# A nanobody against kynurenine formamidase, mutation by mutation

The starting design is a nanobody (VHH) that sits with its three CDR loops against kynurenine formamidase (BNA7) from Scheffersomyces stipitis. Every structure and binding outcome here comes from computation, not experiment.

Target sequence: MSEKIVFYGKEQLQRIRIFNYSESNDKTLIVLHGGGWRDPRNSYNDFEDMANYILEEKKATNINIIGIDYRLSPFIKHPVHLIDVLTAFRYILENYKTGQLSIVGHSVGATLLLEILNYVEIIQTGLEQLETSEPSIEELQTLFDFISKNLTFKTMYFLDGIYDVRALLEEYPSYDFFVKSAFVSTVAIEEASQLSWKQHNEAFKIAVDKYEILHSLEDELLSLNQPKLFAKYLQDRKIECSFRTGNWGEHEQVYRSQAVSEHVLQNM

Starting design: EVQLVESGGGLVQPGGSLRLSCAASGFTFDELHMTWVRQAPGKGLEWVAVIIQDGEKTVYVDSVKGRFTISRDNAKKSLYLQMNSLRAEDTAVYYCARYGSFKELTYFDYRGQGTLVTVSS

Numbering is sequential along each chain, not by an antibody scheme. In CDR3, binder Y99, G100 and S101 hydrogen-bond to the target's R38–R41 loop, and D109 forms a salt bridge with target R41. Binder F102 lies among target G35, G36, R38, D39, F178 and L221, while binder L105 and Y107 meet the target's helical aromatics Y175, F177 and F178. Binder H33, V50, I52 and V59 gather around target F75, and binder K57 pairs with target E11.

## Design 1: L32W

Scoring of L32W against the target places its predicted binding below the running best, the starting design. In CDR1, the tryptophan rests against target R41, as the leucine does. Binder F102 trades packing against target D39 for H251, but no contact clearly explains the drop. Leucine stays.

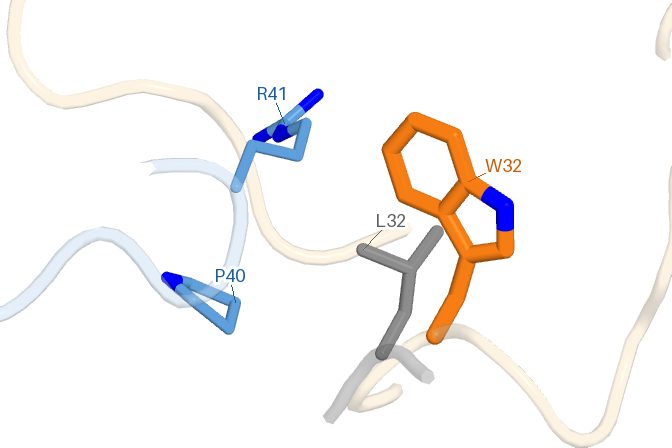
L32W beside target P40 and R41, with the old side chain in gray, the new one in orange and target residues in blue. These views use one predicted model apiece and draw its polar contacts as dashes; a bond that most other predictions lack is treated as absent in the text.

## Design 2: H33W

The H33W variant's grip on the target is predicted to be far tighter than before. This CDR1 residue keeps target P40 and F75 and now reaches L72. Binder Y99 adds a hydrogen bond to the target R38 backbone, and binder K57 and R98 no longer sit near like charges, though binder L32 largely loses target R41. A larger, more hydrophobic ring probably covers this nonpolar patch better than histidine. H33W is carried forward.

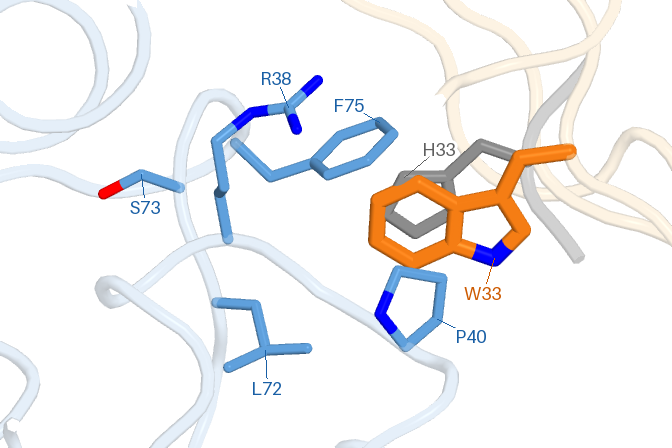
H33W with target R38, P40, L72, S73 and F75.

## Design 3: V59S

Consider V59S, which tends to leave predicted binding alone. In CDR2, serine keeps valine's contacts with target P74 and F75 and hydrogen-bonds to the P74 backbone. Elsewhere, binder E104 gains a salt bridge to target R41, while binder S101 loses its bond to target D39. Gains and losses may cancel, and valine stays.

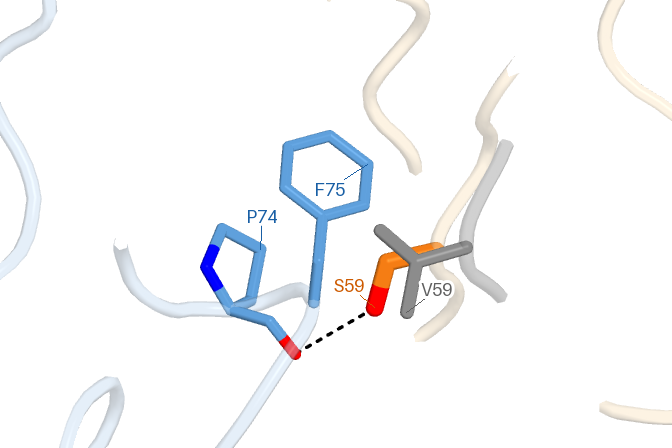
V59S with target P74 and F75.

## Design 4: V59T

The V59T variant is modelled as binding about as tightly as the running best. Threonine has nearly valine's shape and touches the same target residues, P74 and F75, without a hydrogen bond to the target from its hydroxyl. The mutation is not kept.

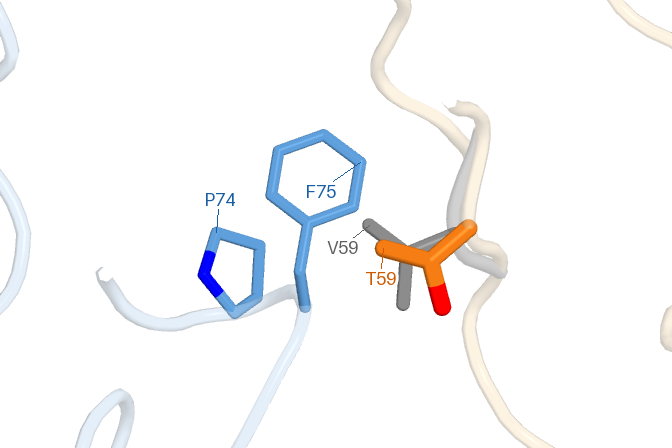
V59T beside target P74 and F75.

## Design 5: F102N

What is modelled here is F102N, and it appears to impair binding. The CDR3 asparagine hydrogen-bonds to target R38 and the G35 backbone, but gives up the ring's contacts with target G36, L221, H251 and E252. Binder K103 gains salt bridges to target E220 and E250. The new polar contacts seemingly cannot replace a hydrophobic side chain filling this pocket, so phenylalanine stays.

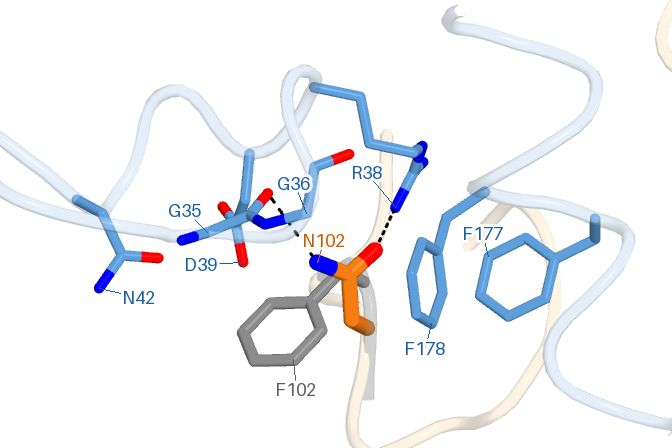
F102N among target G35, G36, R38, D39, F177 and F178.

## Design 6: V59A

With V59A, the binder is expected to bind slightly more strongly. Alanine still touches target P74 and F75. Binder V50 now reaches P74 too, but it also does so with serine or threonine at 59, so that contact alone does not explain the gain. A small nonpolar side chain may simply fit a little more easily. V59A joins the running best.

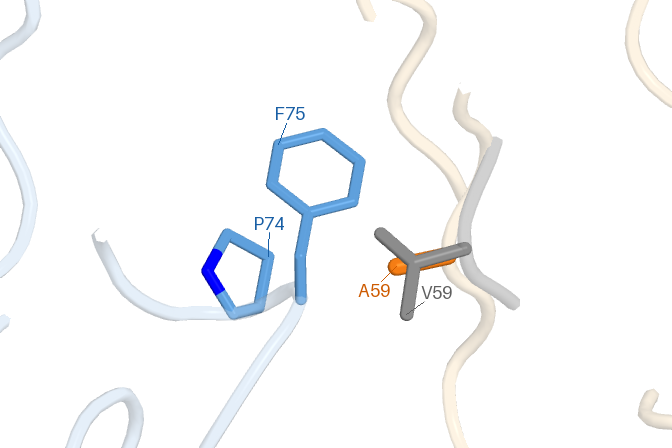
V59A with target P74 and F75.

## Design 7: L32Y

Scoring of L32Y puts its predicted binding level with the running best. Tyrosine lies against target R41, which leucine now only grazes, and binder Y107 gains a backbone hydrogen bond to target R38. Binder R98, however, comes near R41, and repulsion between the two arginines may offset any benefit. Leucine stays.

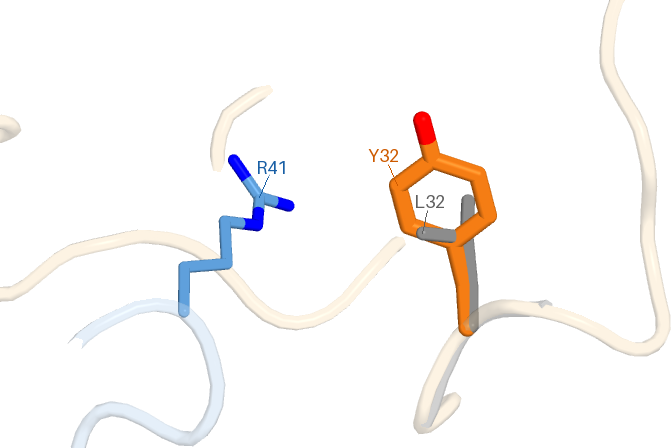
L32Y beside target R41.

## Design 8: L32F

The L32F variant's computed grip is no tighter or looser than before. Phenylalanine reproduces tyrosine's contact with target R41 and the same shifts at binder R98 and Y107, suggesting that the hydroxyl matters little. The running best is unchanged.

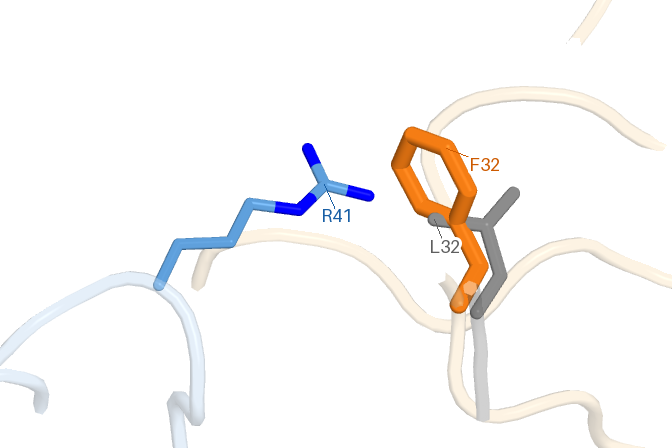
L32F beside target R41.

## Design 9: T106W

Consider T106W, which tends to worsen predicted binding. The CDR3 threonine only brushes target R38 and F177, whereas tryptophan presses against target Y175, F178 and L221. Meanwhile, binder Y99 and G100 lose backbone hydrogen bonds to target R41 and R38, respectively. The bulky ring probably makes room for itself by shifting the binder's hold on that loop. Threonine stays.

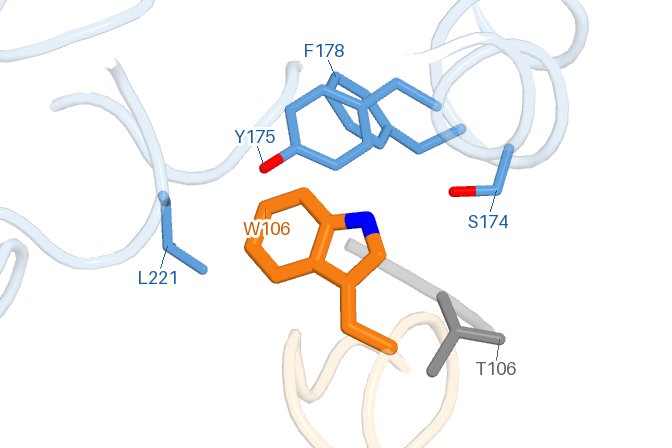
T106W near target S174, Y175, F178 and L221, with the old binder laid onto the new pose.

## Design 10: L32H

The L32H complex is predicted to hold together more tightly than the running best. In this model histidine, like leucine, hardly meets target R41. Binder Y107 gains its backbone hydrogen bond to target R38, this time without the approach of binder R98 to R41 seen with L32Y and L32F. That difference may help, but the contacts do not settle the cause. L32H is carried forward.

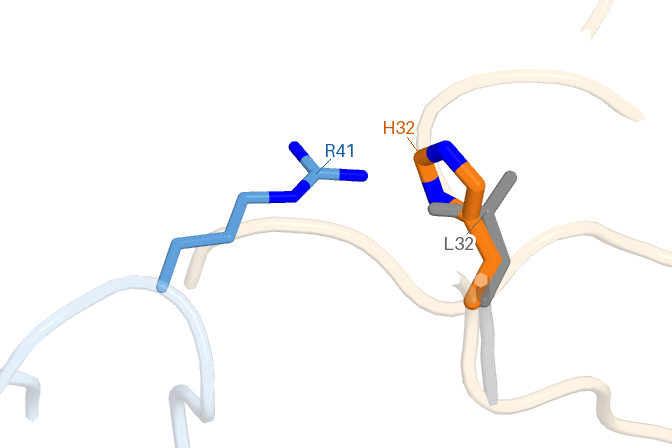
L32H beside target R41.

## Design 11: S101R

Modelled next is S101R, which appears to leave binding unaffected. In CDR3, serine's hydrogen bond to target D39 gives way to salt bridges with target D39 and E252 and a hydrogen bond to N42. The arginine also sits near positively charged target R41, and binder F102 loses target G35 and G36. These costs plausibly balance the new bonds, and serine stays.

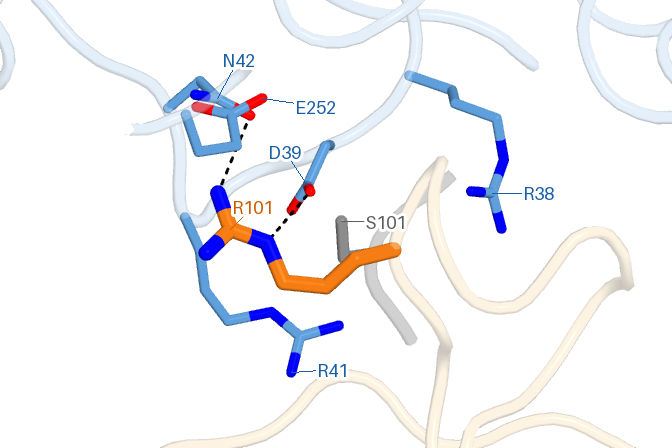
S101R among target R38, D39, R41, N42 and E252.

## Design 12: Y99K

If the binder carries Y99K, it is expected to bind far less strongly. Tyrosine lies against target R38 and P40 and hydrogen-bonds to R38 and R41. The lysine variant cannot be placed reliably, so its contacts are unknown. Removing the ring and bringing a positive charge toward two target arginines are both likely costs. The mutation is dropped.

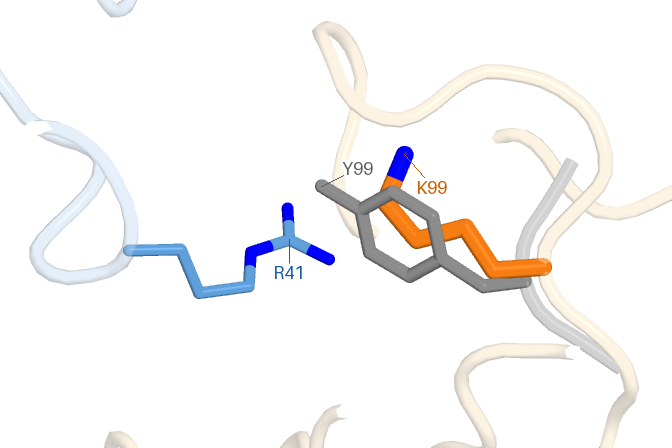
Y99K with target R41, the old binder superimposed on the new pose.

## Design 13: Y99W

Scoring of Y99W places its predicted binding slightly above the running best. Tryptophan keeps the packing against target R38 and P40 and the bond to the R38 backbone, and extends to target P74. Tyrosine's other hydrogen bonds are absent in this model, so the broader ring may only narrowly repay them. Y99W is kept.

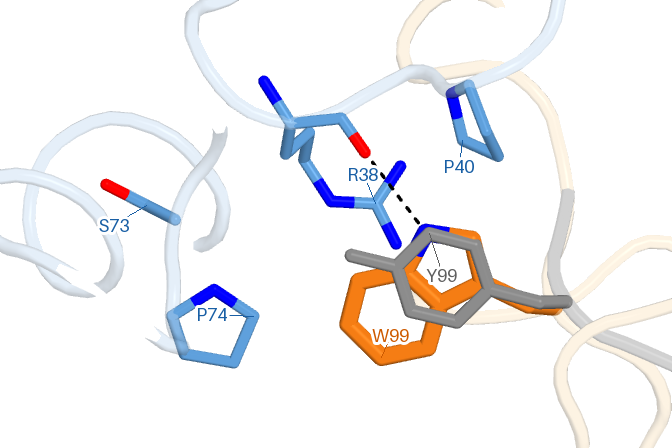
Y99W with target R38, P40, S73 and P74.

## Design 14: F102I/Y107W

The F102I/Y107W variant's grip is predicted to be tighter than before. Isoleucine retains target G36, R38, F178 and L221, loses G35 and H251, and adds F177 and a backbone hydrogen bond to D39. Binder W107, like the tyrosine, rests on target F177 and bonds through its backbone to target R38. The two CDR3 side chains may fit better around F177, but neither is tried alone, so the credit cannot be divided. Both are carried forward.

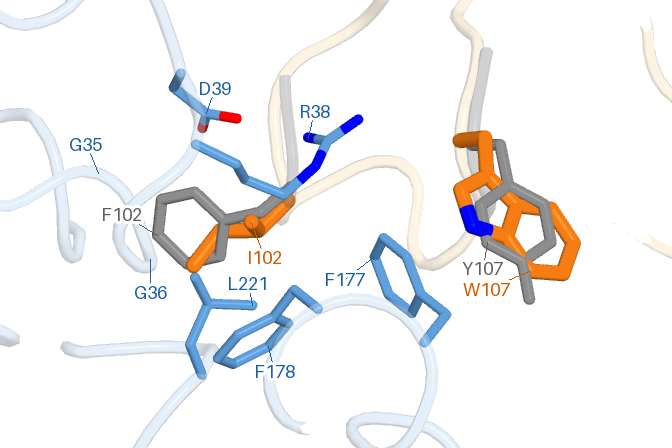
F102I/Y107W among target G35, G36, R38, D39, F177, F178 and L221.

## Design 15: L105I

Consider L105I, which leaves computed binding about where it is. Both isomers touch target Y175 from CDR3, suggesting that this contact is indifferent to where the side chain branches. Leucine stays.

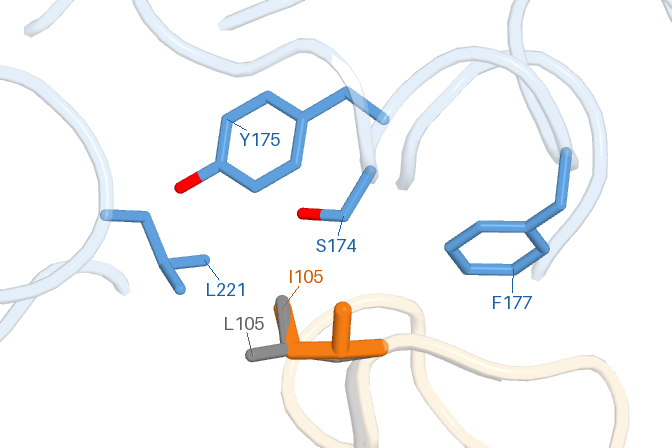
L105I near target S174, Y175, F177 and L221.

## Design 16: K57R

The K57R variant is predicted to bind as tightly as the running best. In CDR2, arginine preserves lysine's salt bridge with target E11 and its contact with target F75. Either long, positive side chain seems to serve, and lysine stays.

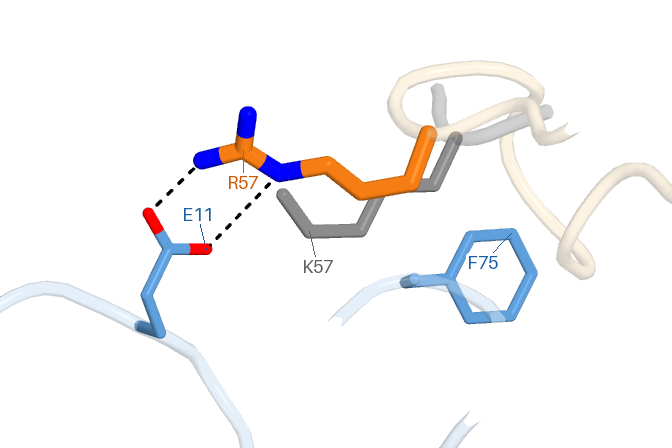
K57R with target E11 and F75.

## Design 17: W33Y

What is modelled in this case is W33Y, and binding appears essentially unchanged. Tyrosine holds target P40 and F75 but not L72, and binder D109 loses its salt bridge to target R41. Covering P40 and F75 with a large aromatic ring therefore seems to matter more than reaching L72. Tryptophan stays.

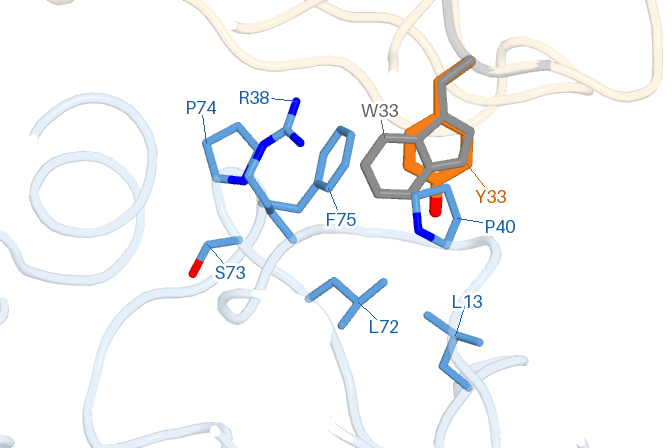
W33Y among target R38, P40, L72, P74 and F75.

## L32H/H33W/V59A/Y99W/F102I/Y107W

The overall best is design 14, which carries these six mutations. Its predicted binding is far better than that of the starting design, and its interface is modelled with confidence.

Final design: EVQLVESGGGLVQPGGSLRLSCAASGFTFDEHWMTWVRQAPGKGLEWVAVIIQDGEKTAYVDSVKGRFTISRDNAKKSLYLQMNSLRAEDTAVYYCARWGSIKELTWFDYRGQGTLVTVSS

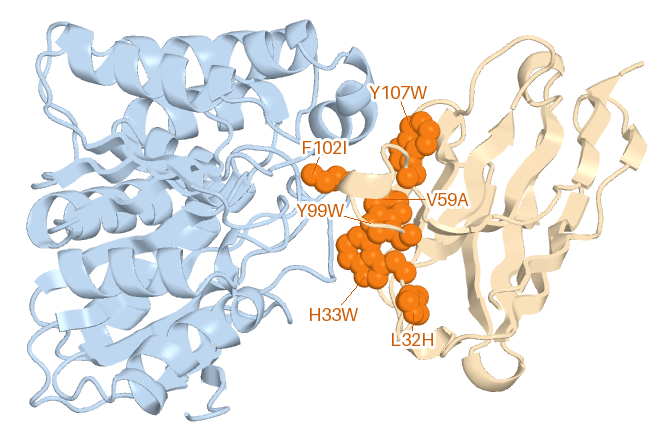
The whole final complex, with the target in pale blue, the binder in pale orange and the side chains of L32H/H33W/V59A/Y99W/F102I/Y107W as orange spheres.

## What this target wants from a binder

The predictions favor large aromatic side chains over the target loops bearing P40, P74 and F75. Tryptophan at binder 33 gives the largest gain, and tyrosine does about as well there. At binder 99, tryptophan slightly outdoes tyrosine. Alanine has a small edge at binder 59, and either lysine or arginine at 57 pairs with target E11. Histidine is preferred at binder 32, although its hydrogen bond to target R41, present in the final model, is missing when the mutation first appears.

Toward target Y175, F177, F178 and L221, the models favor hydrophobic CDR3 residues: isoleucine at 102 together with tryptophan at 107, and leucine or isoleucine at 105. Backbone hydrogen bonds from binder 99, 100, 102 and 107 tie CDR3 to the target's R38–R41 loop and appear worth preserving.

The predictions argue most strongly against lysine at binder 99, and also against asparagine at 102 and tryptophan at 32 or 106. Extra hydrogen bonds or salt bridges, as with V59S and S101R, bring no predicted gain in these designs, where other contacts are lost in exchange.